# Designing a Minibinder for Elongation Factor 1-beta

Elongation factor 1-beta is a nucleotide exchange factor in protein synthesis. The target sequence, which may represent one domain of the protein, is: MGNVAVTFKIMPESPDTNLDQIRNDISKKIEIKDYAIEPLAFGLKALRILVVVPDKSIENIENDIKAVNGISEVEVESSTLI

The starting design is a helical minibinder of 80 residues: DRIIRIIARILGMSERDLRLFLRWILRRAERNRREALRKFREFERRVYDLIDRNGDDLSDYRDEIRDFFRDLLERIIRAQ

Modelled complex:
Amino acid sequence: MGNVAVTFKIMPESPDTNLDQIRNDISKKIEIKDYAIEPLAFGLKALRILVVVPDKSIENIENDIKAVNGISEVEVESSTLI
Amino acid sequence: DRIIRIIARILGMSERDLRLFLRWILRRAERNRREALRKFREFERRVYDLIDRNGDDLSDYRDEIRDFFRDLLERIIRAQ
């Protein structure tokens, strides 16, 4: 029934991977409500995105994100019913 | 795990971000072991530098931290 606001934290394959390109490629599949590129550790950066999706679709959305070229890890950071 | 909590505290990172970085390093080792080892050495050095600078309370964990880095290094070397 309800929608959830989900924050994903996304790691690139290498420190040189273009996170803006990854964000653009994700946006072709999913509307991104907000994003940030943030340092994680040791010269690596992560892409954080906020999406709003039906609760039942979170796993499918995570898999769609994982399928984008250049992504090493995807983590659900938070989810909140709205 | 207690060792993750200790190392995250030393680094000033969340446990979640540290676990994410550890997954990244092991995934990277499968595709580019040399880069994974470079990041491993940077990670290890910073932990020990912070222990040395911030002292006596953290020195009690040195054996656990050494075992953690040895185990992680072995996993990086054996990654396929």
């Amino acid at each position: 029934m309800g929608n959830v606001a989900v924050t994903f934290k996304i790691m690139p394959e290498s420190p040189d991977t273009n996170l803006d390109q990854i964000r653009n490629d994700i946006s072709k599949k999913i509307e991104i409500k907000d994003y940030a590129i943030e340092p994680l550790a040791f010269g690596l950066k992560a892409l954080r995105i906020l999406v709003v999706v039906p609760d039942k679709s979170i796993e499918n959305i995570e898999n769609d994100i994982k399928a984008v070229n250049g992504i090493s890890e995807v983590e659900v950071e938070s989810s909140t019913l709205i | 795990d207690r060792i993750i909590r200790i190392i995250a505290r030393i680094l000033g990172m969340s446990e979640r971000d540290l676990r994410l970085f550890l997954r990244w390093i092991l995934r990277r080792a499968e595709r580019n072991r040399r880069e994974a080892l470079r990041k491993f050495r940077e990670f290890e050095r910073r932990v020990y530098d912070l222990i040395d600078r911030n002292g006596d309370d953290l020195s009690d964990y040195r054996d656990e931290i050494r075992d953690f880095f040895r185990d992680l290094l072995e996993r990086i070397i054996r990654a396929q």

The site spans target strands bearing K9, M11 and P12, then L40, A41 and L44, then S72, E73 and E75 through E77. Target loops contribute E13, S14, P15 and F42. The binder meets this mixture of nonpolar and charged groups mainly through helices 2 and 3.

All structures and binding effects here come from calculation, not experiment. Each candidate is made from the working design, the best so far, and compared with it. Residues belong to the binder unless labelled as the target's.

1. W24F, in helix 2, is predicted to weaken binding greatly. Tryptophan rests against target M11, P15 and L44 and hydrogen bonds to the backbone of target P12. Phenylalanine keeps the contacts with target M11 and L44 and exchanges target P15 for S14, but it has no ring NH to donate. The missing bond and smaller ring probably explain the loss, and the starting design stays.

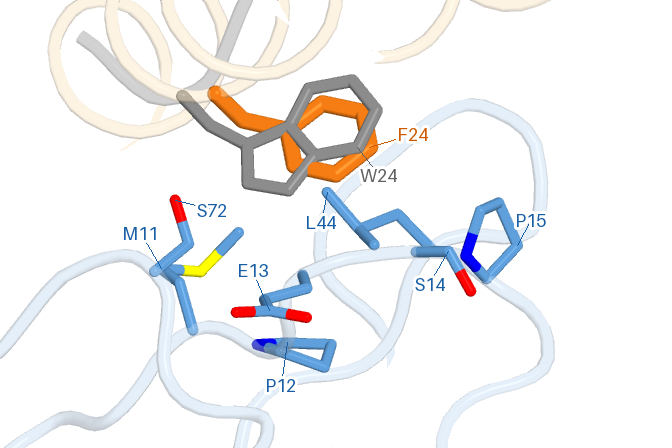
W24F near target M11, P12, P15 and L44, with the old side chain in gray, the new one in orange and target residues in blue. Throughout, dashed lines are the polar contacts of just the one model drawn; the text goes by what most predictions agree on, which may be fewer bonds.

2. R16F, in helix 2, is predicted to boost binding. Arginine forms a salt bridge with target E75 and a hydrogen bond to the backbone of target E77. Phenylalanine gives up both and lies across target K9, E75, V76 and E77, while R23 settles against target E75. Charged side chains have nonpolar stems, and covering them with a flat ring seems to be worth more here than an exposed ion pair. This candidate becomes the working design.

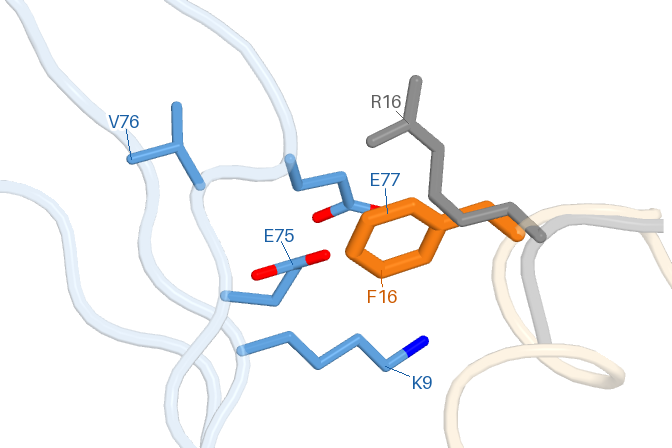
R16F beside target K9, E75, V76 and E77.

3. F16S/E42K, in helices 2 and 3 respectively, underperforms in silico. Serine only grazes target E75, leaving the rest of the ring's patch uncovered. Position 42 brushes target F42 as either glutamate or lysine. The contacts point toward position 16, although the pair cannot separate the two effects.

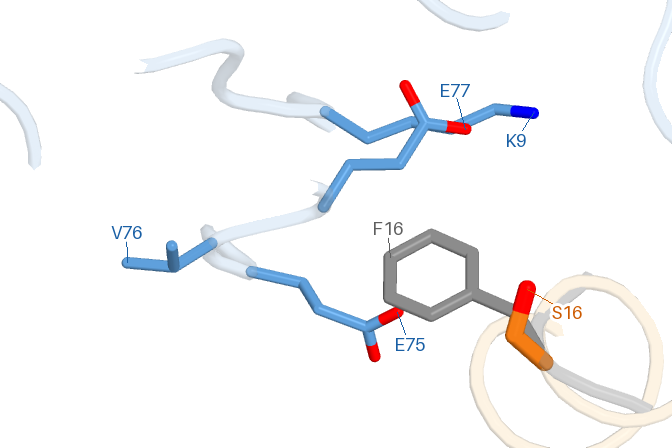
F16S beside target K9, E75, V76 and E77.

4. W24F, now in the design carrying F16, lowers computed binding. Both rings contact target M11 and L44, but only tryptophan bonds to the backbone of target P12. Losing the same bond in a second background supports the inference that the indole NH matters.

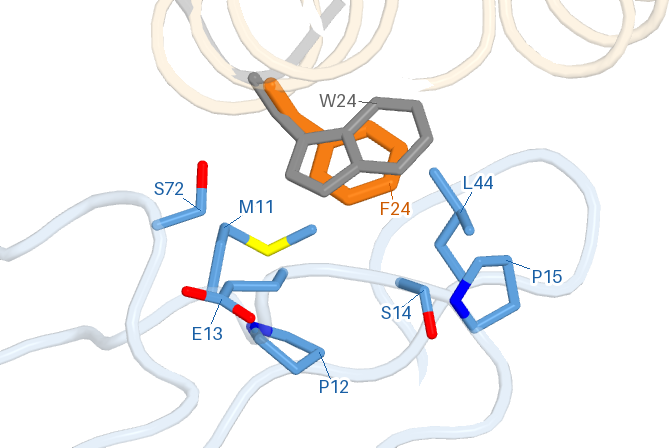
W24F near target M11, P12, P15 and L44.

5. R28L, in helix 2, is predicted to destabilize the complex. Arginine hydrogen bonds to the backbone of target E13 and leans on target S14, whereas leucine hardly reaches the loop. R31 picks up a backbone bond to target E13 but loses its salt bridge there. This polar edge appears to suit a long, positively charged donor.

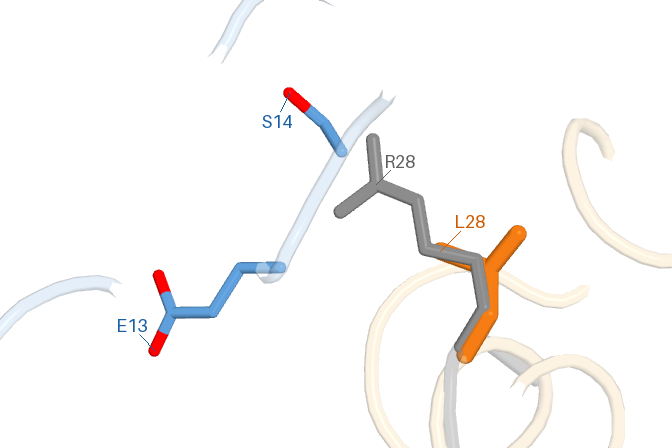
R28L beside target E13 and S14.

6. With L20F, in helix 2, computed binding goes down sharply. Leucine fits among target K9, M11 and E75. Phenylalanine also reaches target I10, L40 and E73, but R23 no longer packs against target E73 or E75. The ring may crowd the center of the interface, so touching more residues need not mean fitting better.

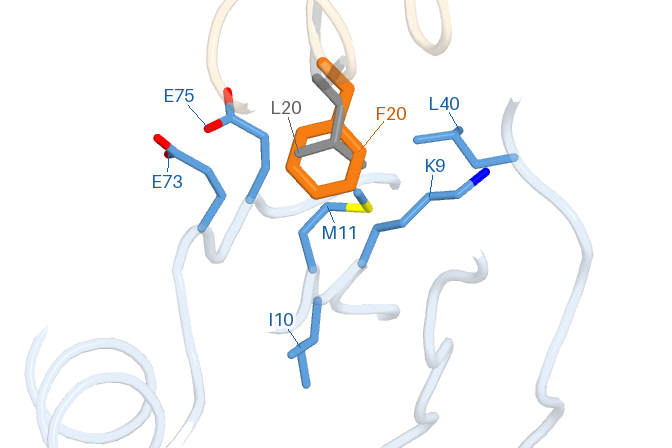
L20F among target K9, I10, M11, L40, E73 and E75.

7. F16Q, in helix 2, is predicted to diminish binding. Glutamine contacts and hydrogen bonds to target E75 but leaves target K9, V76 and E77, and R23 loses its packing on target E75. As with arginine, polar bonding seems a poor substitute for the ring's broad coverage.

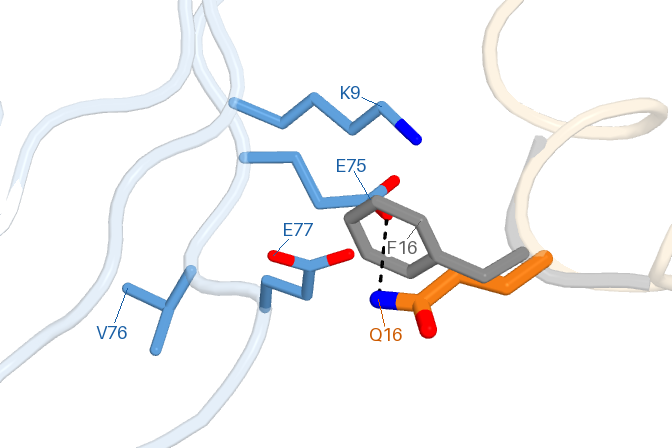
F16Q beside target K9, E75, V76 and E77.

8. E30R/I77L, in helices 2 and 4, leaves computed binding essentially unchanged. Neither position holds a lasting contact with the target before or after. Elsewhere L20 meets target E73 and R27 meets target S72, without evident benefit. The substitutions are not kept.

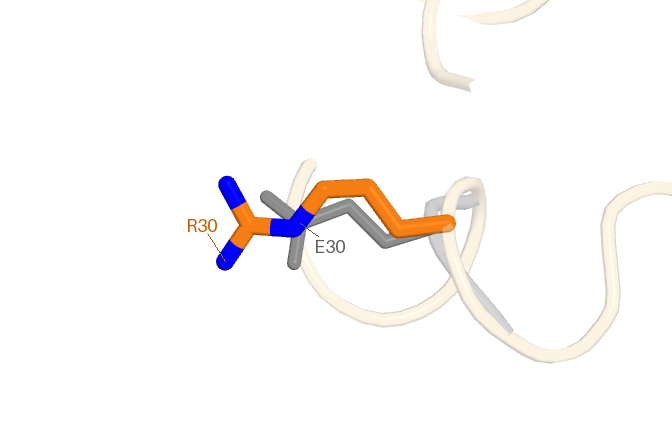
E30R, with no target residue close enough to be drawn.

9. L20I/R28Q, both in helix 2, is predicted to weaken binding. Isoleucine retains leucine's partners and adds target L40 and E73. Glutamine preserves the backbone bond to target E13 but gives up the positive charge and the contact with target S14. Either isoleucine's branching near the backbone or the loss of arginine could be responsible.

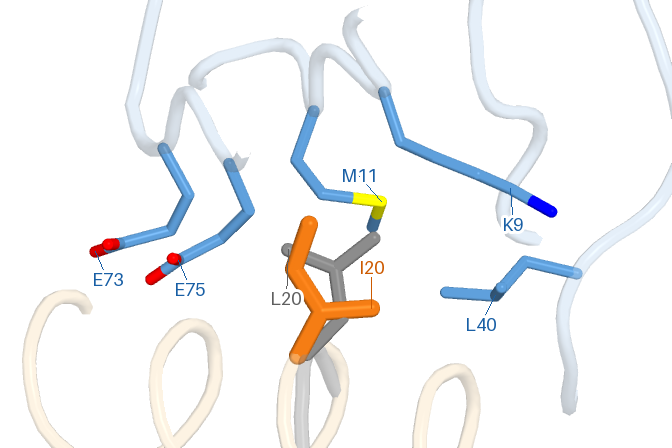
L20I among target K9, M11, L40, E73 and E75.

10. L11I/F16I, in helices 1 and 2, underperforms the working design in silico. L11 rests against target F42, a contact that I11 does not hold. I16 merely skims target E75 and E77. New bonds from R23 to the backbone of target V74 and from R27 to that of target S72 apparently fail to offset the lost packing.

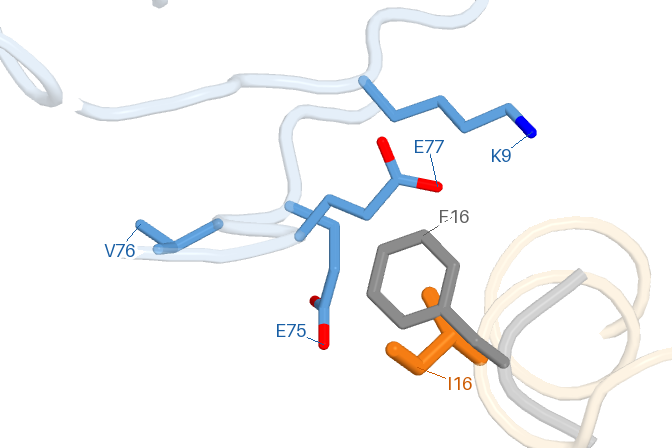
F16I beside target K9, E75, V76 and E77.

11. L20K, in helix 2, is predicted to destabilize the complex severely. Lysine still contacts target K9 and M11 and gains a salt bridge with target E75. However, F16 comes away from target K9 and E75, and M13 leaves target A41. Placing a charge in this sheltered position, next to the target's own lysine, likely costs more than the bridge returns.

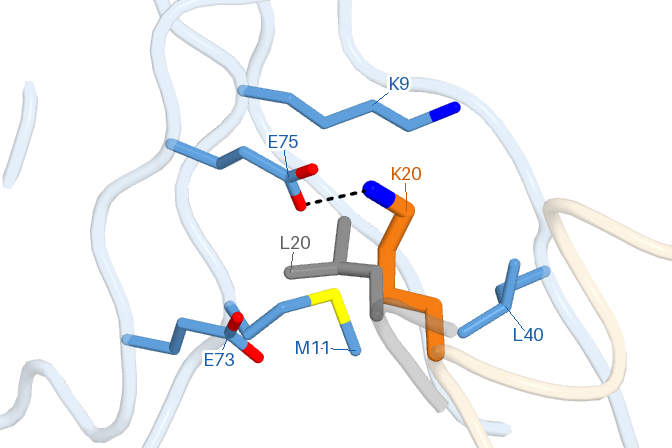
L20K among target K9, M11, L40, E73 and E75.

12. E35R, in helix 3, makes little difference to computed binding. Glutamate only brushes target P15, and arginine finds no stable partner. The position seems too peripheral for charge reversal to matter, and E35 stays.

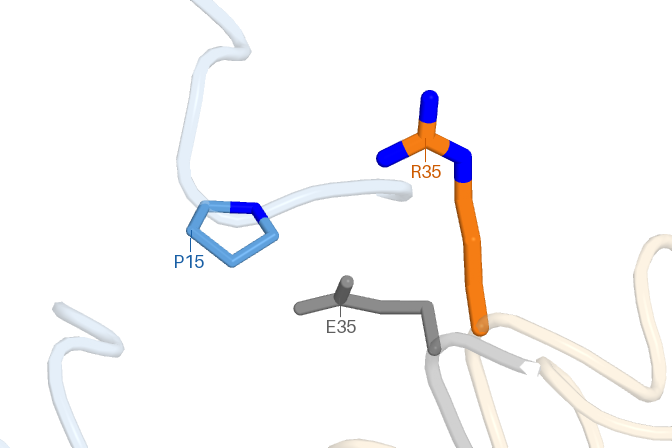
E35R near target P15.

13. D17E/F21H, both in helix 2, underperforms by a wide margin in silico. In the working design, D17 pairs with target K9 and touches target L40, while F21 lies against target F42 and L44. The candidate cannot be placed reliably on the target, so its contacts are unknown. A longer acid might misalign the salt bridge, or polar histidine might suit the hydrophobic patch poorly.

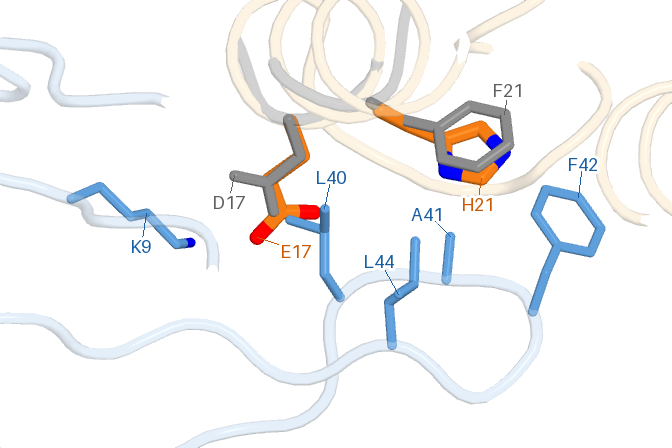
D17E/F21H superimposed on the earlier design's pose, near target K9, L40, A41, F42 and L44.

14. With R31T, in helix 2, computed binding holds about level. Arginine's salt bridge with target E13 disappears, and threonine forms no lasting contact in its place. This bridge at the rim appears dispensable, perhaps because water competes for both charges. The working design retains R31.

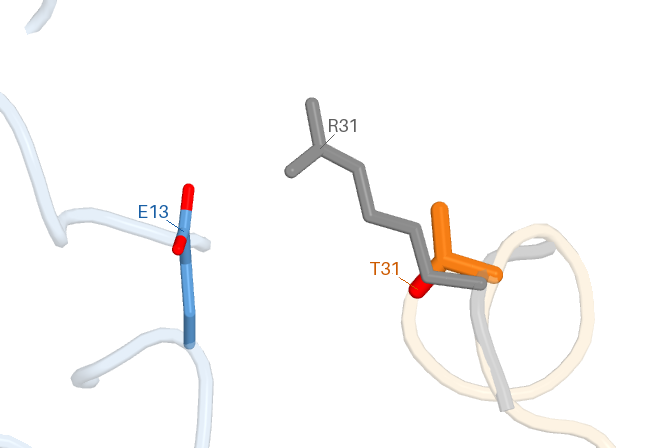
R31T near target E13.

15. F16I, in helix 2, is predicted to diminish binding. Isoleucine again only skims target E75 and E77, while R23 exchanges its packing on target E75 for a backbone bond to target V74. This substitution alone could account for the result of candidate 10. Hydrophobicity seems insufficient without the ring's reach and flat shape.

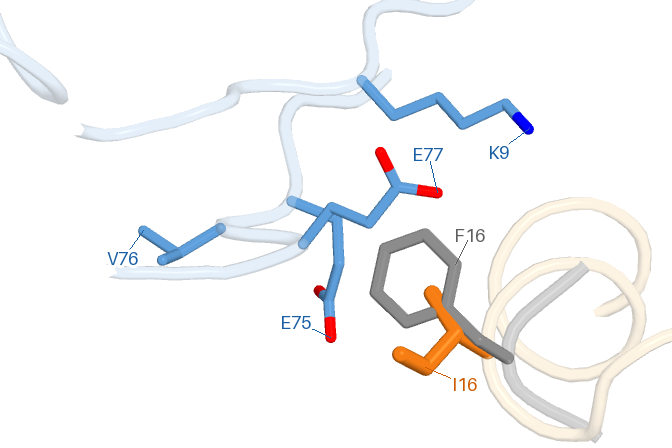
F16I near target K9, E75, V76 and E77.

16. For D17W/L20V, both in helix 2, computed binding falls steeply. No dependable bound arrangement emerges, so any explanation is tentative. Tryptophan removes the acid that pairs with target K9 and adds considerable bulk, while valine may be too short to fill leucine's place against target M11. Neither can be blamed alone.

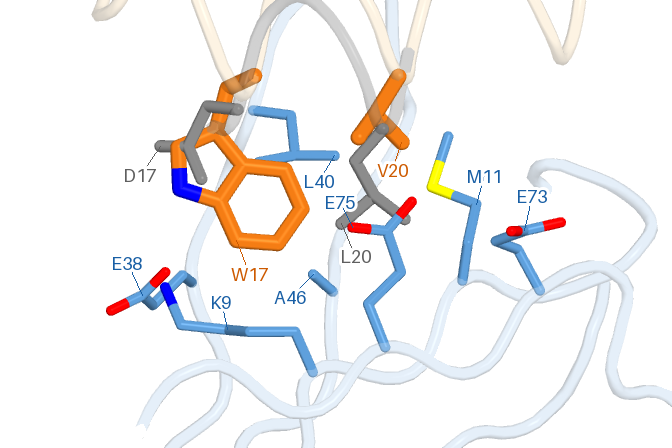
D17W/L20V with target K9, M11, E38, L40, A46, E73 and E75.

17. F16N, in helix 2, is predicted to weaken binding substantially. Asparagine scarcely reaches target E75, and R23 again loses its packing there. A short polar side chain presumably leaves the ring's patch bare, though the contacts do not explain why the penalty exceeds that of the serine-bearing candidate.

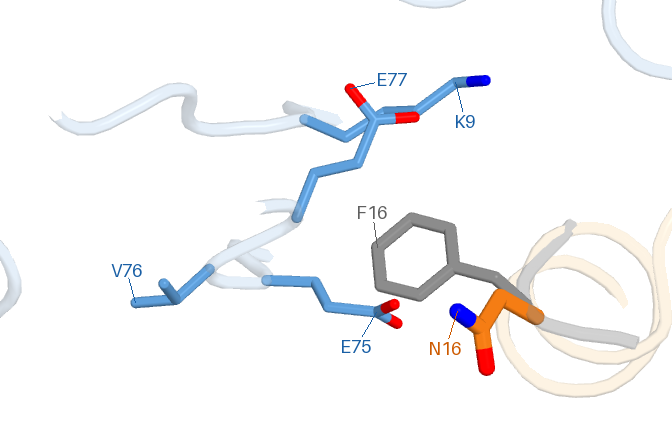
F16N beside target K9, E75, V76 and E77.

18. K39D/E42I, both in helix 3, is predicted to destabilize the complex. K39 hydrogen bonds to the backbone of target F42, whereas aspartate makes no steady contact. I42 presses against target F42 more closely than glutamate does, but R23 loses its packing on target E73 and E75. Leaving position 39 without a partner may outweigh the added packing, although neither substitution is tested alone.

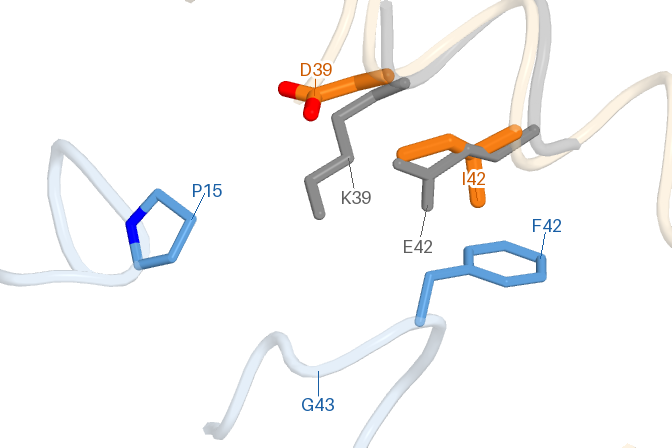
K39D/E42I near target P15, F42 and G43.

19. K39Y/F43M, both in helix 3, is predicted to strengthen binding. Tyrosine trades lysine's backbone bond for packing against target P15 and F42, and methionine maintains position 43's contact with target F42. In addition, F21 reaches target L40 and W24 meets target P15. Aromatic rings pack well against proline and phenylalanine, and flexible methionine may ease the fit, but the credit belongs to the pair. Both substitutions enter the working design.

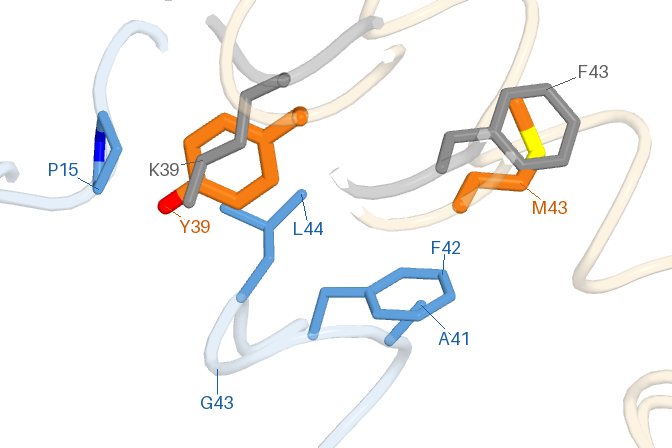
K39Y/F43M near target P15, A41, F42, G43 and L44.

The best design overall carries R16F/K39Y/F43M. It far outperforms the starting design in silico, and its interface is predicted with confidence.

Its sequence is: DRIIRIIARILGMSEFDLRLFLRWILRRAERNRREALRYFREMERRVYDLIDRNGDDLSDYRDEIRDFFRDLLERIIRAQ

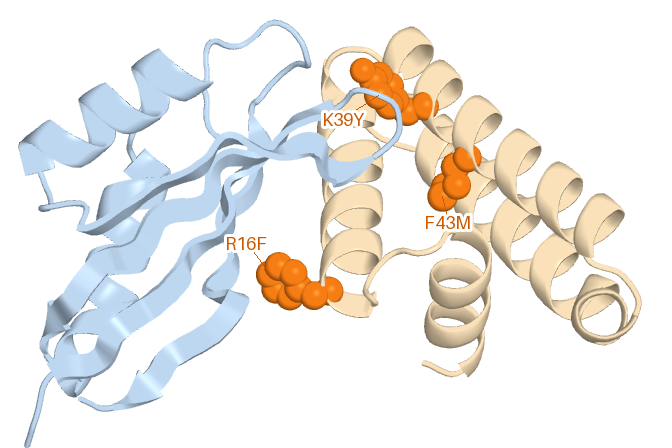
The final complex, with the target in pale blue, the binder in pale orange and side chains that differ from the start as orange spheres.

Against this target, the predictions favor a closely fitted nonpolar center on helix 2. Position 16 does best with a flat aromatic ring across target K9 and E75 through E77. Position 20 favors leucine against target K9 and M11, and position 24 favors tryptophan, which both packs and bonds to the backbone of target P12. F21 covers the patch around target F42 and L44, and the Y39/M43 pair on helix 3 extends the packing around target P15 and F42.

Polar groups frame this center in the final model. D17 pairs with target K9, R23 with target E73 and E75, and R27 with target E73, while R28 bonds to the backbone of target E13. Of these, only R28 is substituted alone, and the support for D17 and F21 comes from paired changes. Positions 30, 31, 35 and 77 appear tolerant of the substitutions tried.

The predictions disfavor small, polar or branched aliphatic residues at 16, extra bulk or positive charge at 20, loss of the indole at 24 and leucine at 28. Although the site is rich in acidic residues, they reward shape and backbone hydrogen bonding more consistently than salt bridges.